# Substitutions in a minibinder against isopentenyl-diphosphate delta-isomerase

The starting design is a 94-residue helical minibinder set against a bacterial isopentenyl-diphosphate delta-isomerase, or possibly one domain of it.

Target sequence: MNNIKIHKQKIDLESRNQIEFFDVTENVQEIIDASGVREGNVVVFTPHTTMGVVINHNEPMLMQDFMRILYRLAPMDDRYGHDLFELRKTSKSDGRSNGHSHCKSFLVGVSQTIPIEKGKLLLTEKQSVFAVEFDGARKRDVIVQVMGI

Starting binder: GKKEKEGFLKELVDLVKEHFPEYRPIVEDYLRTGDLDRFYARVDRDPSLDEDTRLILDMLVAMVLSQNTRFTKELREDFERMLDIIREIIERRQ

In silico complex, binder last:
């Protein structure tokens, strides 16, 4: 009986824009390769509550459509209780209006799980794993945990 | 890969600046700041924008968002198509 392997590694990202897509598919595959796992799952997770992890088609107009929809649902210039409360809670607030960024993260989620088959991400050629920045410019982490045999 | 994607974006931006100068300030602001929400706040519901202009601005955002994605054959073809579209729009307006 094969022992279950658990392998965890970080991808370091640095955004330059308020909103930014990072295609991390190859980074995740490289981590799977290093783990030696042939059959199992990988979790792609951001610990940042102003980021998202999504899987979809790497098609530029669709990416623009996705962001326009998120803008309409959680626009930056809307009223967010988070922002108002942070302003009154402490003199050390960074002053950023980021309630919209948290809500965008809430809408899309911070984690994806992908099967591994024959040492490869079980994705079609049309699918990319994206880490998405909603509150840049910042340094960010994406955690990749591989589990399997 | 990345330099080629930057070249496509530059060409699109140059065409917009030359042939659609009324949109130059909002395009330059977006490219300088990366602030997509402010860009949409100005353009998403602007009734003075016709469908051609909305498409051109959408294509510009699409190219910016794609700068850190994989440069596949399909992405190259999409970028080439986008440049063909703006050129067709420019020709039609003459």
């Amino acid at each position: 009986m094969n022992n279950i392997k658990i392998h965890k590694q970080k991808i370091d990202l640095e955004s330059r824009n308020q909103i930014e897509f990072f295609d991390v598919t190859e980074n995740v595959q490289e981590i799977i390769d290093a783990s030696g796992v042939r059959e199992g799952n990988v979790v792609v997770f951001t610990p940042h509550t102003t980021m998202g992890v999504v899987i979809n088609h790497n098609e530029p107009m669709l990416m623009q459509d996705f962001m326009r929809i998120l803008y309409r649902l959680a626009p930056m210039d809307d009223r967010y209780g988070h922002d108002l409360f942070e302003l009154r809670k402490t003199s050390k607030s960074d002053g950023r209006s980021n309630g919209h960024s948290h809500c965008k993260s809430f809408l899309v989620g911070v984690s994806q799980t992908i099967p591994i088959e024959k040492g490869k991400l079980l994705l079609t050629e049309k699918q990319s794993v994206f880490a998405v920045e909603f509150d840049g410019a910042r340094k960010r982490d994406v955690i990749v945990q591989v589990m399997g045999i | 890969g990345k330099k080629e994607k930057e070249g496509f974006l530059k060409e699109l931006v140059d065409l917009v600046k030359e042939h659609f100068p009324e949109y130059r300030p909002i395009v330059e602001d977006y490219l300088r700041t990366g602030d997509l929400d402010r860009f949409y706040a100005r353009v998403d519901r602007d009734p003075s924008l016709d469908e051609d202009t909305r498409l051109i601005l959408d294509m510009l955002v699409a190219m910016v968002l794609s700068q850190n994605t994989r440069f596949t054959k399909e992405l190259r073809e999409d970028f080439e198509r986008m440049l063909d579209i703006i050129r067709e729009i420019i020709e039609r307006r003459q």

Binder helices 3, 4 and 5 lie along the target surface running from P60 to M76, while the loop after helix 4 reaches the target strand carrying E20 and D23. All structures and effects here are model-based predictions, untested by experiment. Each mutant is compared with the parent sequence, the best design so far.

## Helix 3 and the preceding loop

The first mutant is D35→N + A41→M. Binder D35, in the loop, only grazes target Q18 and M76, and A41, in helix 3, only grazes target Y71 and D77. This variant is predicted to be a stronger binder and becomes the parent sequence. N35 rests against target Q18, and M41 reaches target Y71 and D77. Both plausibly add contact area, but their contributions cannot be separated.

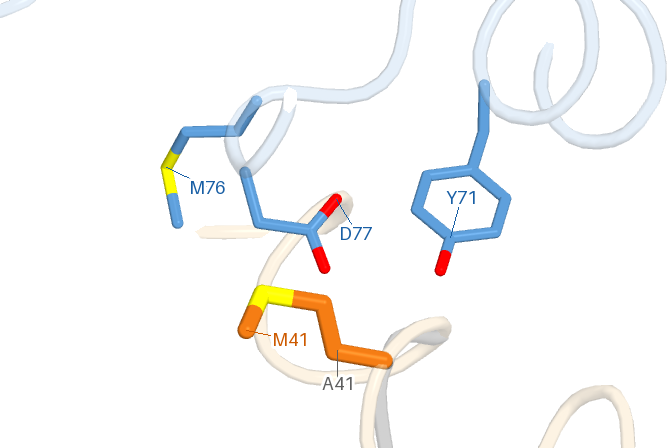
A41→M beside target Y71, M76 and D77, with the old side chain gray, the new one orange and target residues blue. Only one of the repeated predictions is pictured each time, with dashes for its possible hydrogen bonds; the text follows the consensus of the predictions, so the two can differ.

## The helix 4 contact with target F21

L65→P replaces a helix 4 leucine nestled among target F21, M63, Q64 and M67. Predicted binding moves sharply downward. Proline retains only target M67, and binder N68 and R70 lose backbone hydrogen bonds to target D23. Proline probably both underfills the site and distorts the helix leading into their loop.

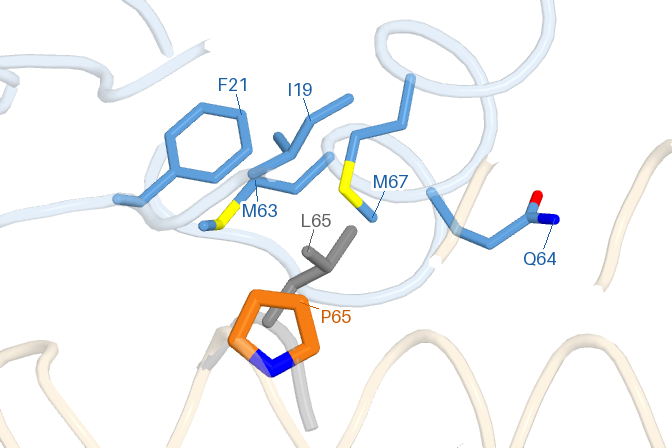
L65→P with target I19, F21, M63, Q64 and M67.

In L65→Q, the same leucine gives way to a polar side chain. Modelled recognition of the target is far poorer than in the parent sequence. Glutamine merely brushes target I19, E20, F21 and M63, suggesting that an amide settles badly on this largely nonpolar patch.

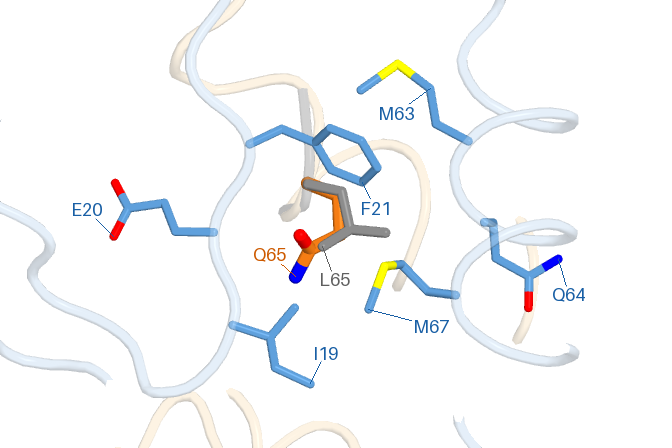
L65→Q with target I19, E20, F21, M63, Q64 and M67.

## Around target K104 and F21

D37→H changes a helix 3 aspartate that lies against target Y71 and M76, hydrogen-bonds to the M76 backbone and forms a salt bridge with target K104. The mutant is expected to bind much less avidly. Histidine still touches target Y71 and M76 and adds D77, but the hydrogen bond and salt bridge disappear. A mostly neutral ring is probably a poor partner for the lysine.

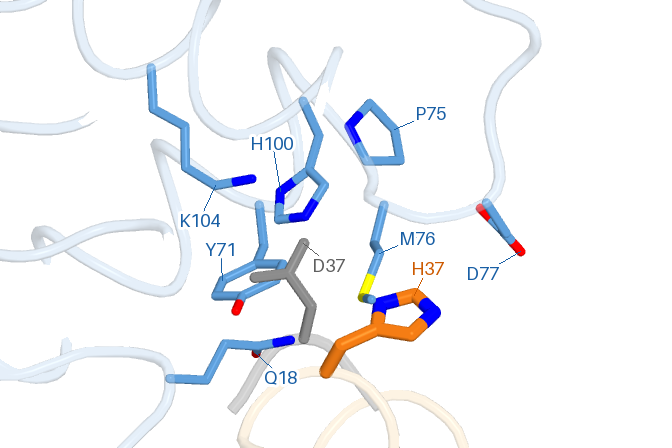
D37→H with target Y71, M76, D77 and K104.

D37→G removes that side chain altogether. This is predicted to be detrimental to binding, though less so than histidine. The glycine backbone hydrogen-bonds to target Q18 and Y71, which may partly offset the lost salt bridge.

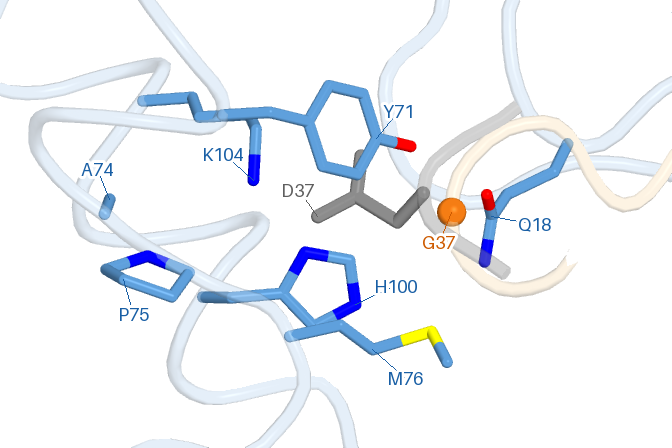
D37→G with target Q18, Y71, M76 and K104.

L65→Y puts an aromatic ring in place of the leucine beside target F21, M63, Q64 and M67. The variant is a far weaker predicted binder than the parent sequence. Tyrosine keeps all those neighbours and adds target I19, so its contacts alone do not explain the drop. Its bulk may shift the binder, since Y40 loses its hydrogen bond to the target Q64 backbone and D44 switches its salt bridge from target R72 to R68.

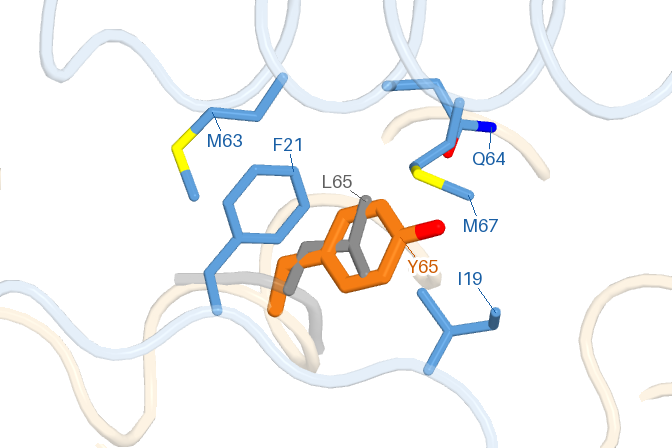
L65→Y with target I19, F21, M63, Q64 and M67.

D37→E lengthens the acid paired with target K104. Computed binding stays about level, and the parent sequence keeps aspartate. Glutamate preserves the salt bridge and the hydrogen bond to the target M76 backbone, and also reaches target Q18 and H100. The charge appears to matter more than the exact length.

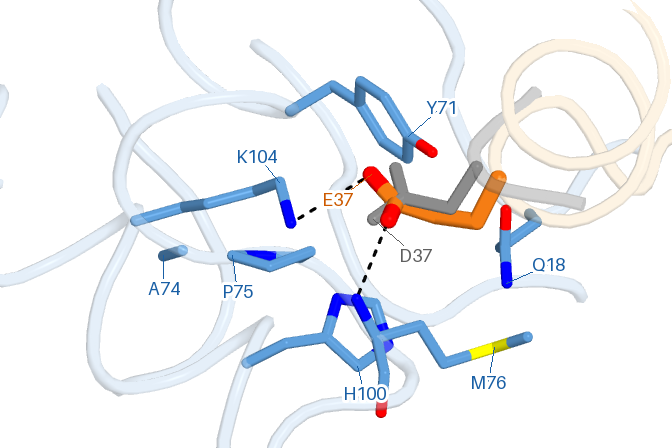
D37→E with target Q18, Y71, M76, H100 and K104.

## Helix 4 over target P60

A62→G removes a methyl group that sits against target P60 and M61. Predicted recognition improves, and this mutant becomes the parent sequence, carrying N35, M41 and G62. Glycine makes only glancing contact with target P60 and Q64. Elsewhere, binder E74 gains a hydrogen bond to target H57, while Y40 loses one to target Q64. Glycine usually costs helix stability, but here the extra room may let the binder seat better.

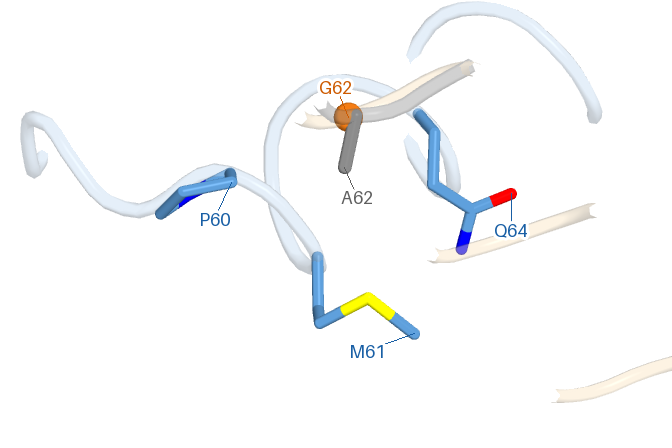
A62→G with target P60, M61 and Q64.

## The binder's loops and helix 3

R45→N + R70→Q replaces two loop arginines. R45 has no persistent target contact. R70 lies along target D23, T25 and E26, forms a salt bridge with D23, and hydrogen-bonds to target S128 and the Q127 backbone. The pair may well make binding less avid, according to the prediction. Q70 keeps the backbone bonds to target D23 and N58 and hydrogen-bonds to E26, but loses arginine's salt bridge and side-chain bonds, while N45 stays out of contact. Position 70 is the likelier cause, given its acidic neighbours, though neither substitution is tested alone.

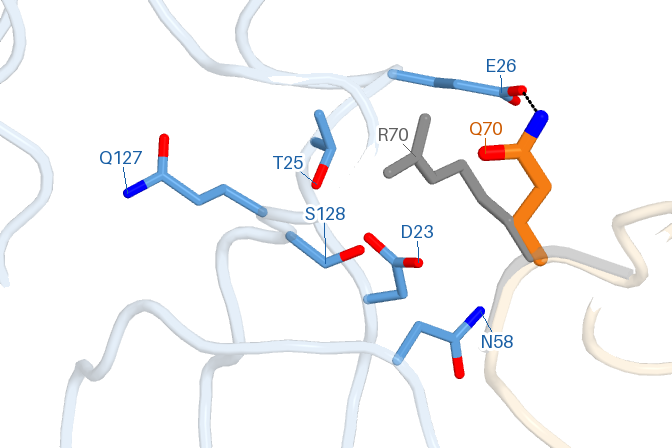
R70→Q with target D23, T25, E26, N58, Q127 and S128.

G34→M + D37→Y alters a loop glycine whose backbone pairs with those of target Q18 and I19, along with the aspartate facing target K104. The combination is predicted to be detrimental. M34 touches target N17 but loses the backbone pairing. Y37 spreads over target Q18, I19, M76, H100 and K104 and hydrogen-bonds to the target F134 backbone, yet cannot form the salt bridge. Either loss could be responsible.

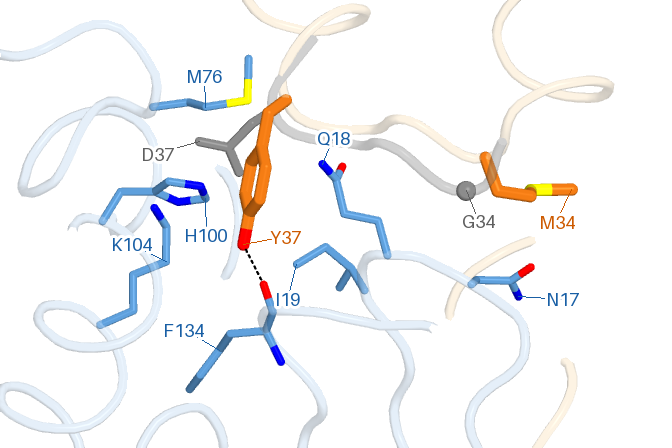
G34→M + D37→Y with target N17, Q18, I19, M76, H100, K104 and F134.

D44→N + T72→Y changes a loop aspartate that touches target Y71 and forms a salt bridge with target R72, plus a threonine that skims target N58. This variant is a much weaker binder in the model. N44 only grazes target R68, Y72 makes no firmer contact than threonine, and binder T69 loses its hydrogen bond to target N58. The missing charge may contribute, but D37→E loses the same salt bridge at no evident cost, so the bulky tyrosine is also suspect.

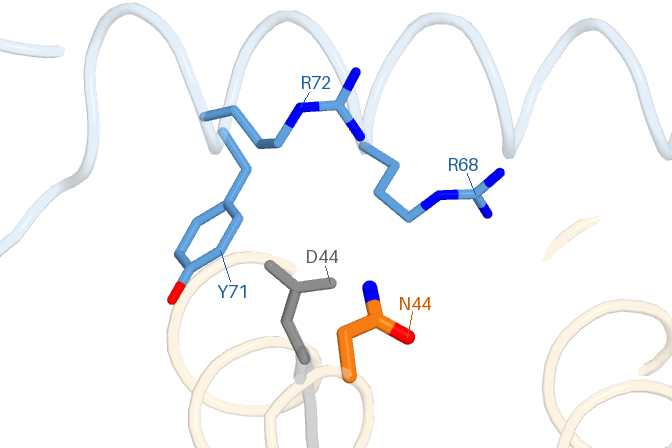
D44→N with target R68, Y71 and R72.

## Helices 4 and 5

L65→P + D78→S combines proline at the target F21 patch with removal of a helix 5 aspartate that touches target P60 and sits near the like-charged target E59. Predicted binding goes steeply downward. S78 keeps the P60 contact without the repulsion, and P65 touches target F21, M63 and M67 but not Q64. Proline alone was already very costly in an earlier parent sequence, so it probably masks any effect of serine.

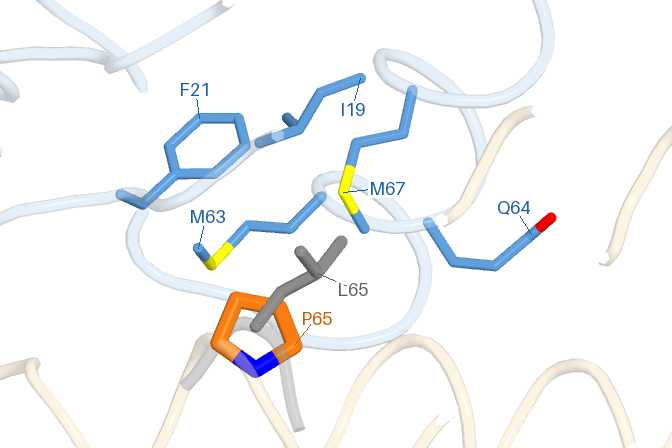
L65→P with target I19, F21, M63, Q64 and M67.

F79→L shrinks a helix 5 side chain resting on target P60. Modelled recognition is about equal to that of the parent sequence, which keeps phenylalanine. Leucine scarcely reaches P60, suggesting that this contact adds little, perhaps because binder L75 and M82 also cover the proline.

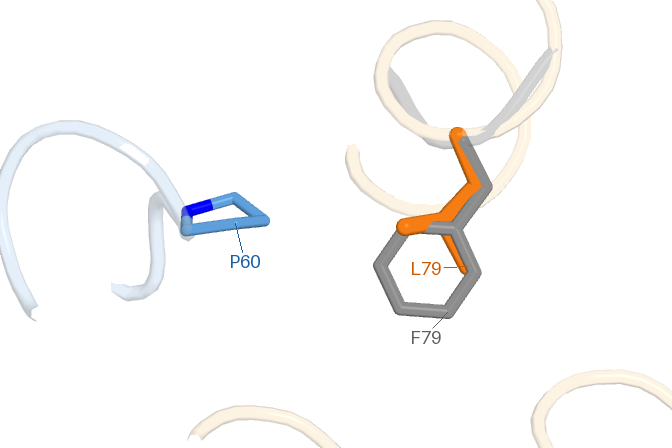
F79→L with target P60.

## Target K104 and the E20 strand

D37→Q puts an amide in place of the acid that engages target K104 and the M76 backbone. The mutant is expected to bind far less avidly. Glutamine keeps the bond to that backbone and adds one to target D77, but the salt bridge is gone, as are the backbone bonds from binder G34 and L36 to target Q18. Since similarly shaped glutamate was tolerated, negative charge is the likely requirement.

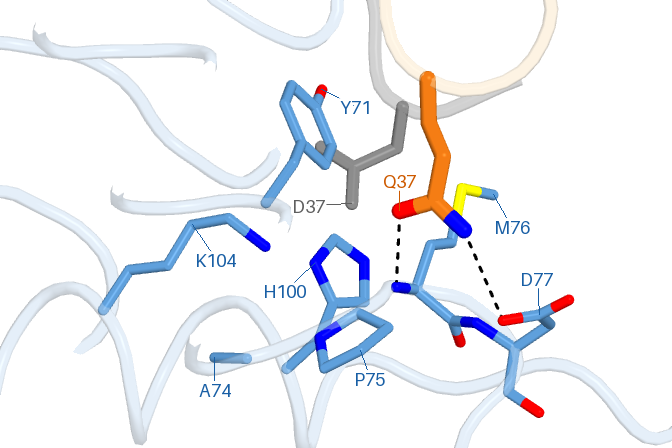
D37→Q with target Y71, P75, M76, D77 and K104.

N68→R changes a loop asparagine that hydrogen-bonds to target E20 and pairs backbone to backbone with target D23. It is predicted to be roughly neutral for binding and is not carried forward. The arginine keeps the backbone pairing, lies against target F22 and forms a salt bridge with target E20. It also approaches target R16, and that repulsion may cancel the gain.

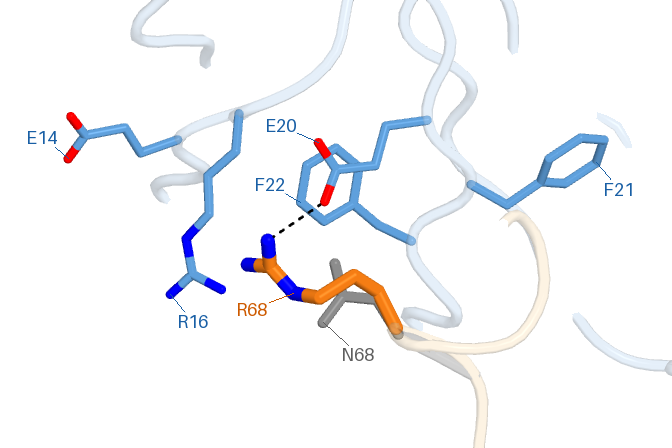
N68→R with target R16, E20 and F22.

## The whole interface

The best design overall is D35→N + A41→M + A62→G. It is predicted to bind far better than the starting design, with a confidently modelled interface.

Final binder: GKKEKEGFLKELVDLVKEHFPEYRPIVEDYLRTGNLDRFYMRVDRDPSLDEDTRLILDMLVGMVLSQNTRFTKELREDFERMLDIIREIIERRQ

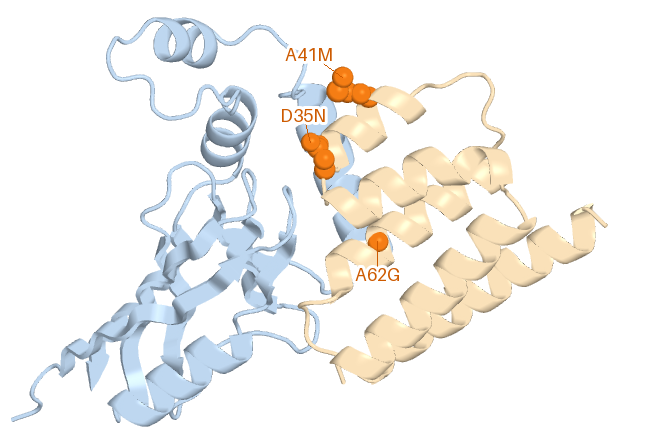
The final complex, with the target pale blue, the binder pale orange and side chains that differ from the start as orange spheres.

The predictions most clearly favor leucine at binder position 65, on the target's F21, M63 and M67 patch, and aspartate or glutamate at 37, opposite target K104. They disfavor proline, glutamine and tyrosine at 65, and every nonacidic replacement tried at 37.

They also favor glycine over alanine at 62, near target P60, and the pairing of N35 with M41 beside target Q18 and Y71. Evidence from double substitutions more tentatively supports keeping R70 against target D23, D44 near target R72, G34 for backbone pairing and a small residue at 72. Positions 68 and 79 tolerate arginine and leucine, respectively. Across the interface, matching size and charge appears to count for more than touching additional target residues.